# Reading a nanobody interface with a DUF427 domain-containing protein

The target, a DUF427 domain-containing protein or one domain of it: MKAIWNNTIIADSNDIVEVEGNAYFPASAVKQEYLVESPTTSTCPWKGTARYYSLQVEGAENKDAAWYYPEPSQEAASIRGRVAFWKGVEIKE

The starting binder, a 115-residue nanobody: QLQLVESGGGLVQAGGSMRLSCAASRNIYYYLMGWHRQAPGKQRELVAKILFGRTDYADSVKGRFTISRDNTKNTVYLQMNSLKVEDTAVYYCAANTWPQGIEYWGQGTQVTVSS

Backbone model:
Amino acid sequence: MKAIWNNTIIADSNDIVEVEGNAYFPASAVKQEYLVESPTTSTCPWKGTARYYSLQVEGAENKDAAWYYPEPSQEAASIRGRVAFWKGVEIKE
Amino acid sequence: QLQLVESGGGLVQAGGSMRLSCAASRNIYYYLMGWHRQAPGKQRELVAKILFGRTDYADSVKGRFTISRDNTKNTVYLQMNSLKVEDTAVYYCAANTWPQGIEYWGQGTQVTVSS
């Protein structure tokens, strides 16, 4: 499974956890050169607090296009540190 | 993509009982599932929600309504007892995802409580 934005593979792995219809990639499968730390957070009532990355590819930016849970609840332990994508990032088999 | 289809609505006399069903097109284990309702001229309101067996209810329905789910059938239920005329509404099944929010809604089923 691949995460693709701006004609660029951002993440590629067959080790996917699917929760709430979101594909969660291993952090090691995400290409770090495209990630920019974001101060944005959000709170899921059952997973915990999400932190965000923006994507930067060839001068283009996709703000807050990736999220992860560094300290998830016990119910969400399977996605600890995994990265999911939205905001126009395409998920392909 | 998650599709939700409500059923079981209809006409019932006050004091009666009715069970609504919400059939989901996929496994709902990780979804916060809820029932909402909208009476004519009113805003849609949360009635009940369930996640991992934890339930919560609007004050107006506590002790009368019970939300439950059967994960083997991908189905959520709303058992409505001691129905009142003010329970008349279109009832909607909903599923939350985060960070997106309430992402999926059913088409609704009409419940009409007559005196």
């Amino acid at each position: 499974m691949k995460a693709i934005w701006n004609n660029t593979i951002i993440a590629d792995s067959n080790d996917i956890v699917e929760v709430e219809g979101n594909a969660y990639f291993p952090a090691s499968a995400v290409k770090q050169e495209y990630l920019v730390e974001s101060p944005t957070t959000s709170t899921c009532p059952w997973k915990g607090t999400a932190r965000y990355y923006s994507l930067q590819v060839e001068g283009a930016e996709n703000k807050d296009a990736a999220w992860y849970y560094p300290e998830p609840s016990q119910e969400a332990a399977s996605i600890r540190g995994r990265v999911a994508f939205w905001k126009g990032v395409e998920i392909k088999e | 993509q998650l599709q939700l289809v409500e059923s079981g609505g209809g006409l019932v006399q006050a004091g009666g009982s009715m069970r609504l069903s919400c059939a989901a097109s996929r496994n709902i284990y990780y979804y916060l599932m809820g029932w909402h309702r909208q009476a004519p001229g009113k805003q849609r309101e949360l009635v009940a929600k369930i996640l991992f067996g934890r339930t919560d209810y609007a004050d107006s329905v506590k002790g009368r309504f019970t939300i439950s789910r059967d994960n083997t059938k991908n189905t959520v239920y709303l058992q409505m007892n001691s129905l009142k005329v003010e329970d008349t509404a279109v009832y909607y099944c909903a599923a939350n995802t985060w960070p997106q929010g309430i992402e999926y809604w059913g088409q609704g089923t009409q419940v009409t409580v007559s005196s």

The site on the target combines aromatic side chains (Trp46, Trp67, Trp86), smaller nonpolar ones (Val19, Cys44, Pro45) and polar ones (Glu20, Asn22, Glu75). The nanobody reaches it with all three binding loops, CDR1, CDR2 and CDR3. Numbering runs sequentially along each chain and follows no antibody scheme.

Every structure and binding effect here is computed, not measured. Each mutant is built on, and compared with, the best design so far, called the template.

## Y30H and F52I

The binder's Tyr30, in CDR1, rests against target Val19 and Trp46, and its Phe52, in CDR2, against Trp46 and Glu75. When it comes to this pair of swaps, predicted binding gets worse, and the template stays.

His30 hydrogen-bonds to target Glu75 and, through its backbone, to Trp46, while Ile52 touches only Trp46. Binder Leu51 gains target Pro45, but binder Arg54 loses its salt bridge to Glu75, and Trp98 loses its hold on Glu20 and Trp46. The new bonds apparently do not repay these losses.

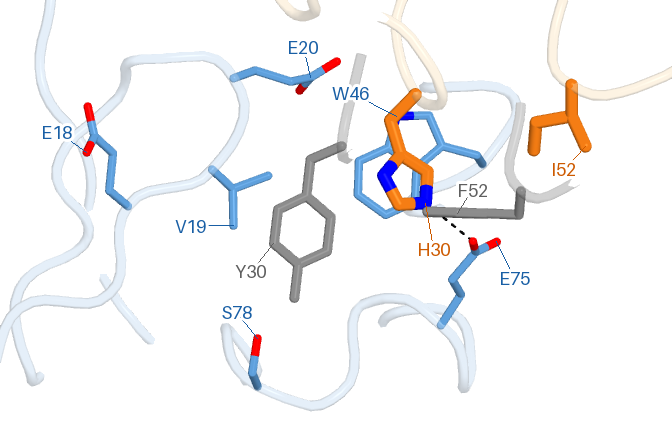
Y30H and F52I near target Val19, Trp46 and Glu75, with old side chains gray, new ones orange and target residues blue. Each close-up shows one of several predicted models, with close polar atoms joined by dashes; only those that persist from model to model count as bonds in the text.

## Y31F and W98S

Binder Tyr31, in CDR1, touches target Glu20. Trp98, in CDR3, covers target Cys44, Pro45 and Trp46 and makes a backbone hydrogen bond to Glu20. This mutant is predicted to bind far less avidly than the template.

No reliable bound arrangement emerges. Serine probably leaves much of the tryptophan's patch uncovered, though the lost tyrosine hydroxyl may also matter.

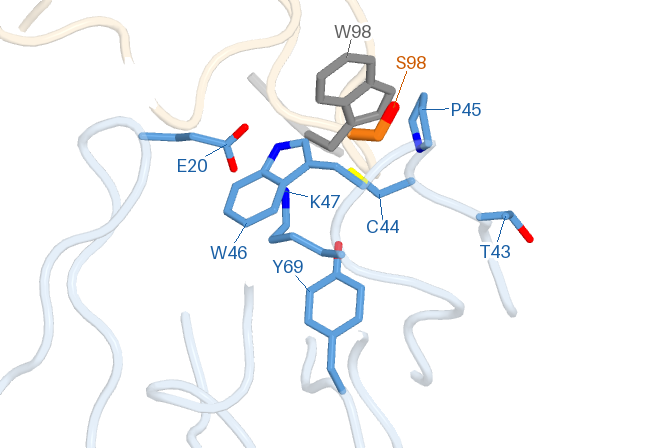
W98S beside target Glu20, Cys44, Pro45 and Trp46.

## Y30F and Q100T

Binder Tyr30 lies on target Val19 and Trp46, while Gln100, in CDR3, hydrogen-bonds to target Asn22 and touches Trp86. With these swaps, the interaction is predicted to be favoured, and the mutant becomes the template.

Phe30 keeps the same partners without a hydroxyl. Thr100 gives up the hydrogen bond but meets both target Trp67 and Trp86, as binder Pro99 loses touch with Trp86. Less polar side chains may suit these nonpolar surfaces, although neither swap can be credited alone.

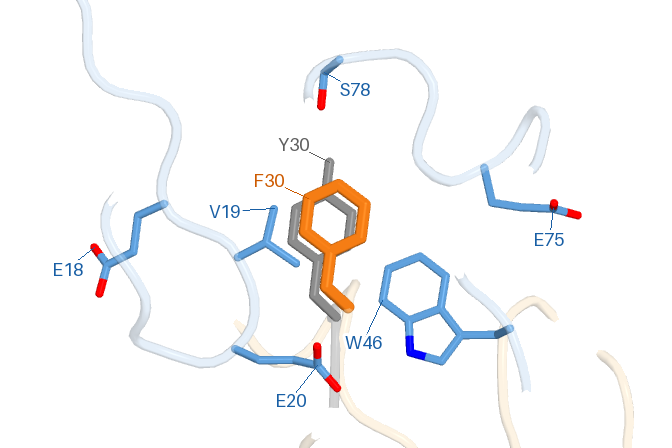
Y30F beside target Val19 and Trp46.

## T97H

The binder's Thr97, in CDR3, sits against target Glu20. Under T97H, predicted affinity goes down sharply.

The mutant cannot be placed on the target with confidence. A plausible reading is that an imidazole ring is too bulky for the space threonine occupies.

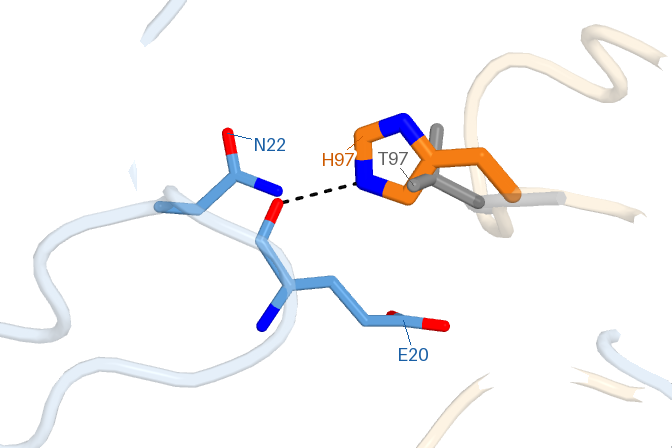
T97H near target Glu20 and Asn22.

## W98Y and T100Q

In this template, Trp98 covers target Cys44 and Pro45, with backbone hydrogen bonds to Glu20 and Lys47. Thr100 meets target Trp67 and Trp86. The computed verdict on swapping both is unfavorable.

Tyr98 keeps the nonpolar contacts but loses the backbone bonds. Gln100 recovers its bond to target Asn22 and lets go of Trp67. Either loss could explain the decline, and the restored hydrogen bond does not appear to compensate.

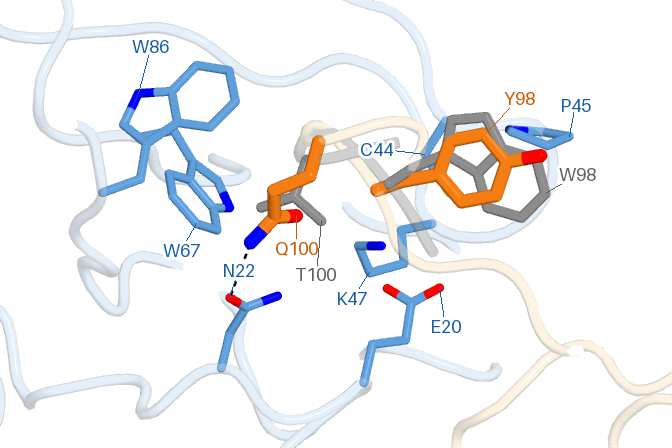
W98Y and T100Q with target Asn22, Cys44, Pro45, Trp67 and Trp86.

## R26S and F52G

Binder Arg26, in CDR1, forms a salt bridge with target Glu18, and Phe52 leans on target Trp46 and Glu75. What these swaps do, in the prediction, is greatly reduce binding.

The modelled complex is too uncertain to read. Removing a charge pair and an aromatic contact together probably costs too much, and glycine may also loosen CDR2.

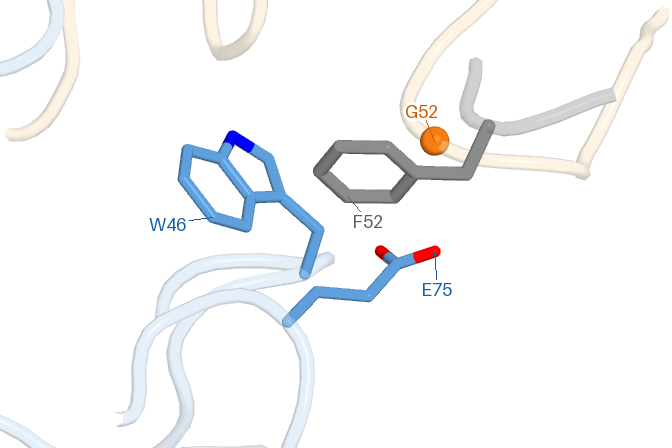
F52G beside target Trp46 and Glu75.

## R54S and W98R

Binder Arg54, in CDR2, pairs with target Glu75, while Trp98 lies over target Cys44 and Pro45. With this pair, predicted binding gets much worse.

The nanobody finds no dependable position. Serine cannot keep the salt bridge, and a flexible, charged arginine seems a poor substitute for a flat ring. Either swap could be responsible.

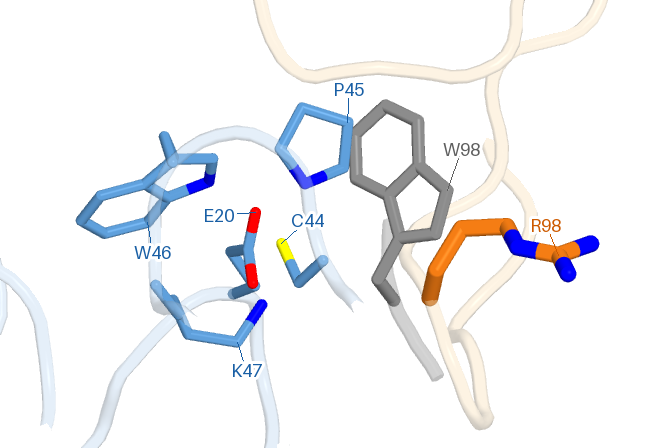
W98R near target Cys44, Pro45 and Lys47.

## T97Y and P99N

In the binder's CDR3, Thr97 touches target Glu20 and Pro99 touches target Trp67. The mutant is expected to bind far less avidly than the template.

Its contacts cannot be assigned reliably. Tyrosine may crowd position 97, as suspected for histidine, while losing proline frees a backbone whose stiffness may shape the loop.

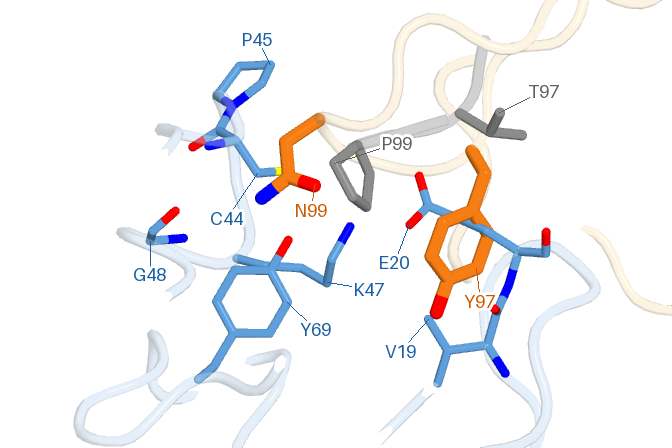
T97Y and P99N laid onto the template's pose, near target Glu20, Pro45 and Tyr69.

## W98R

Here binder Trp98, which covers target Cys44 and Pro45, changes alone. The interaction is predicted to be strongly disfavoured.

Again no convincing complex forms, so this swap is damaging even with binder Arg54 intact. The likely trouble is the missing ring, perhaps compounded by a positive charge near target Lys47.

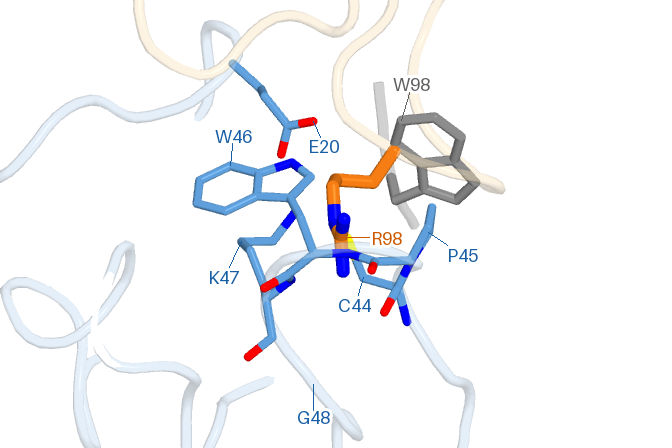
W98R laid onto the template's pose, beside target Cys44, Pro45 and Lys47.

## M33L

Binder Met33 belongs to CDR1 but has no consistent contact with the target. Under M33L, predicted affinity holds about steady, and the template keeps methionine.

Leu33 makes no lasting contact either. Trading one hydrophobic side chain for another outside the contact surface presumably changes little that the target encounters.

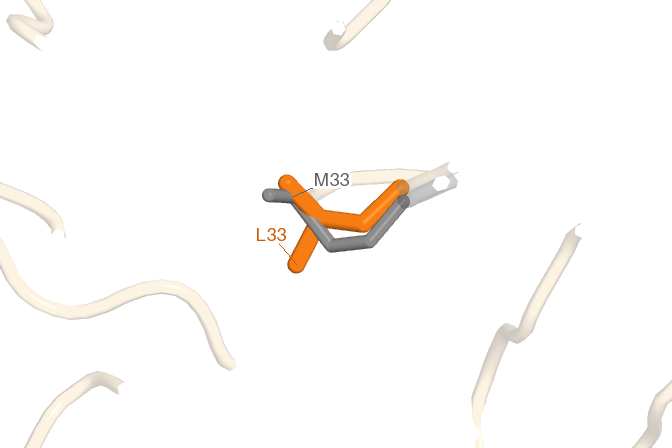
M33L, with no target residue close enough to draw.

## T100P

Binder Thr100 nestles against target Trp67 and Trp86. For proline here, the computed call on binding is strongly unfavorable.

No trustworthy placement results. Proline restricts the backbone and removes both its amide hydrogen and the threonine hydroxyl, so directly after binder Pro99 it may distort CDR3.

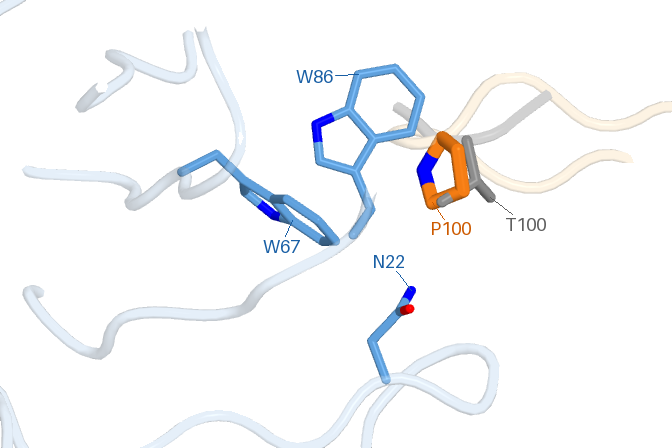
T100P near target Asn22, Trp67 and Trp86.

## Y31P

Binder Tyr31 lies against target Glu20 and hydrogen-bonds to the backbone of Gly21. What Y31P does is reduce predicted binding.

Pro31 touches target Glu20 and Trp46, but the hydrogen bond is gone. Binder Phe30 leaves target Val19 and Trp46 for Glu20, binder Ile28 gains Glu20 and Gly21, and binder Thr97 loses Glu20. Proline seems to rearrange CDR1, showing how one swap can cost its neighbours their contacts.

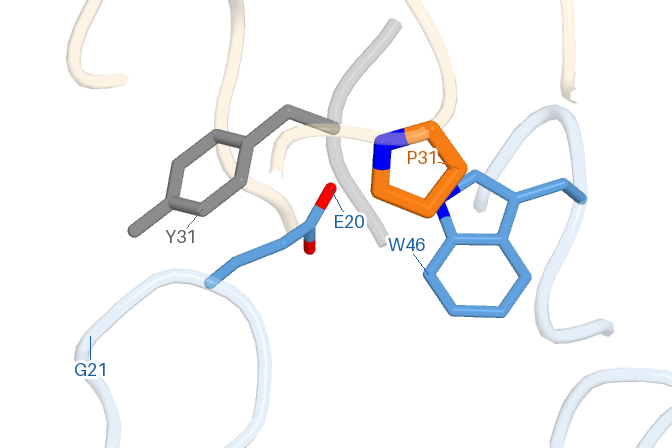
Y31P beside target Glu20, Gly21 and Trp46.

## F52K and T97Q

Binder Phe52 contacts target Trp46 and Glu75, and Thr97 contacts target Glu20. When both are swapped, predicted binding gets far worse.

The bound geometry is left unresolved. Lysine might look attractive beside target Glu75, but it sacrifices the ring against Trp46. Glutamine is also another larger residue at position 97, so the blame cannot be divided.

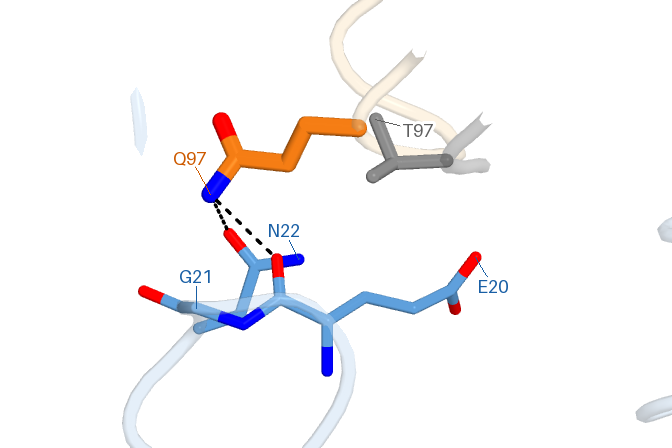
T97Q near target Glu20, Gly21 and Asn22.

## T100V

Binder Thr100, against target Trp67 and Trp86, now has its hydroxyl replaced by a methyl group. The mutant is predicted to bind much less avidly than the template.

There is no dependable structure to explain why. Valine has nearly the same shape, so the hydroxyl probably matters, perhaps by steadying the loop, even though it shows no hydrogen bond to the target.

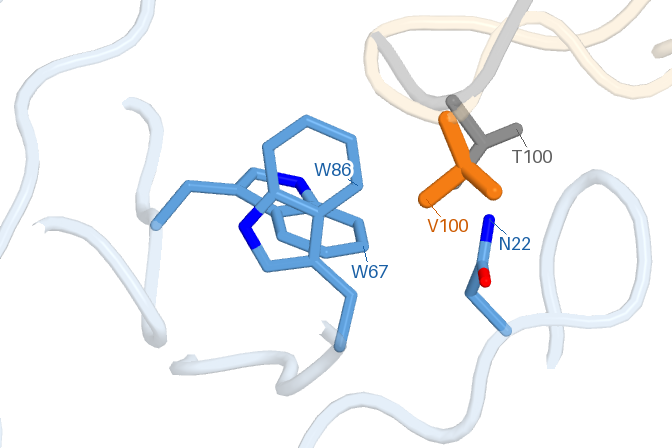
T100V beside target Asn22, Trp67 and Trp86.

## N96D

Binder Asn96, in CDR3, only grazes target Glu20. With aspartate here, the interaction is predicted to be favoured, and N96D joins the template.

Asp96 is just as marginal a neighbour of Glu20, so the contacts do not explain the gain. An acid near another acid is no obvious advantage, and an indirect effect on loop shape is only a possibility.

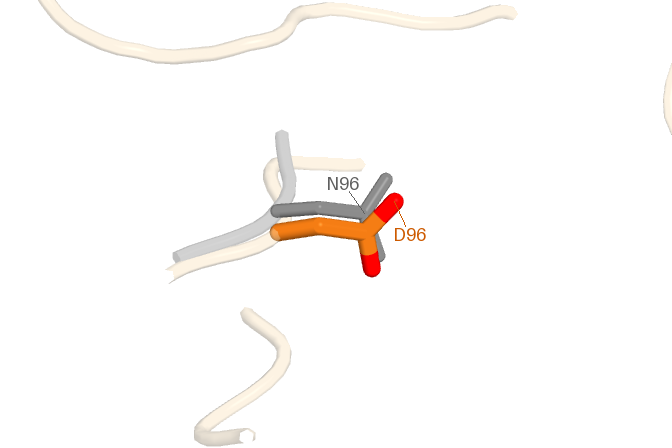
N96D, with no target residue near enough to be shown.

## L51I and W98Y

Binder Leu51, in CDR2, touches target Trp46. Trp98 still covers target Cys44 and Pro45, with backbone bonds to Glu20 and Lys47. Under these swaps, predicted affinity goes up, and both are carried forward.

Ile51 and Tyr98 preserve all those contacts, and binder Leu32 now reaches target Pro45. Tyrosine lost the backbone bonds when paired with T100Q, so its success may depend on its surroundings, which here include Asp96 and Thr100. The gain cannot be assigned to either swap alone.

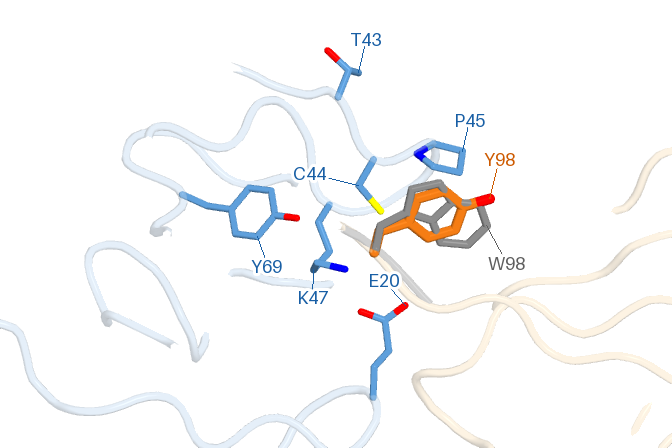
W98Y with target Glu20, Cys44, Pro45 and Lys47.

## T97H and Y98D

Binder Thr97 adjoins target Glu20, while Tyr98 covers target Cys44 and Pro45 and bonds through its backbone to Glu20 and Lys47. The computed verdict on this pair is strongly unfavorable, and the template stands.

No clear binding mode survives. T97H was already damaging alone, and aspartate probably adds to the harm by putting a small, charged group where a ring met nonpolar surface.

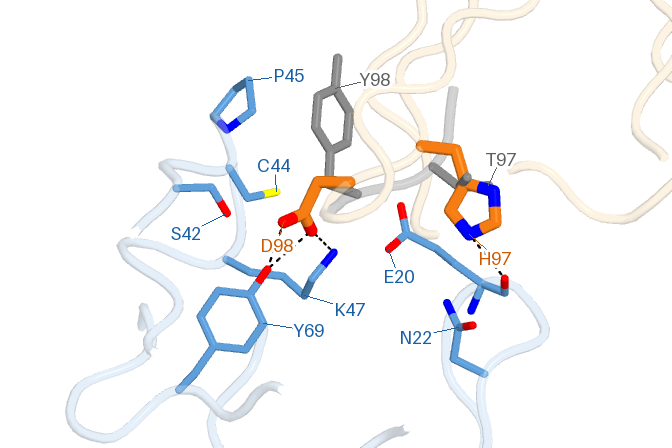
T97H and Y98D near target Glu20, Cys44, Pro45 and Lys47.

## The resulting design

The best design carries Y30F, L51I, N96D, W98Y and Q100T. It is predicted to bind far better than the starting nanobody, and its interface is modelled with confidence.

Its sequence: QLQLVESGGGLVQAGGSMRLSCAASRNIYFYLMGWHRQAPGKQRELVAKIIFGRTDYADSVKGRFTISRDNTKNTVYLQMNSLKVEDTAVYYCAADTYPTGIEYWGQGTQVTVSS

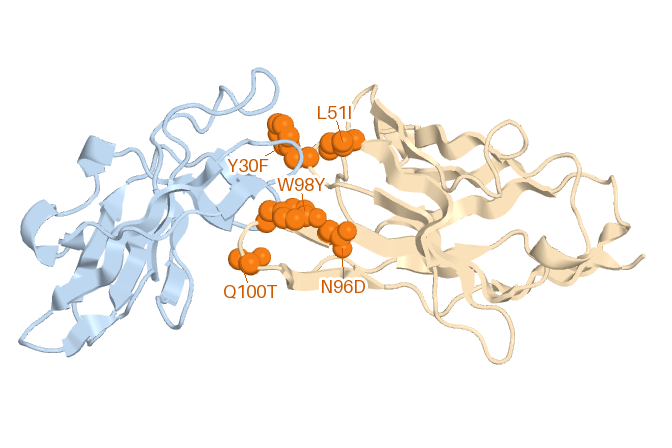
The whole final complex, with the target pale blue, the binder pale orange and side chains that differ from the start as orange spheres.

## What this target wants from a binder

The predictions favor a precisely shaped CDR3. Position 97 does best as a small threonine against target Glu20. Position 98 wants an aromatic ring over target Cys44 and Pro45, with its backbone bonded to Glu20 and Lys47. Pro99 meets target Tyr52 and Trp67, and position 100 prefers threonine against target Trp67 and Trp86, where even valine is no substitute. Aspartate is preferred to asparagine at 96, for reasons that remain unclear.

Around target Trp46, the predictions favor a hydrophobic collar made of binder Phe30, Ile51 and Phe52. Nearby, binder Tyr31 holds target Glu20 and Gly21, and Leu32 rests on target Pro45.

They argue against larger residues at 97, small or charged ones at 98, and proline at 31 or 100. Replacing binder Arg26, Phe52, Arg54 or Pro99 also looks risky, although each was changed only alongside another swap. The predicted gains come from conservative swaps that keep rings on the target's nonpolar patches and preserve the backbone hydrogen bonds of CDR3.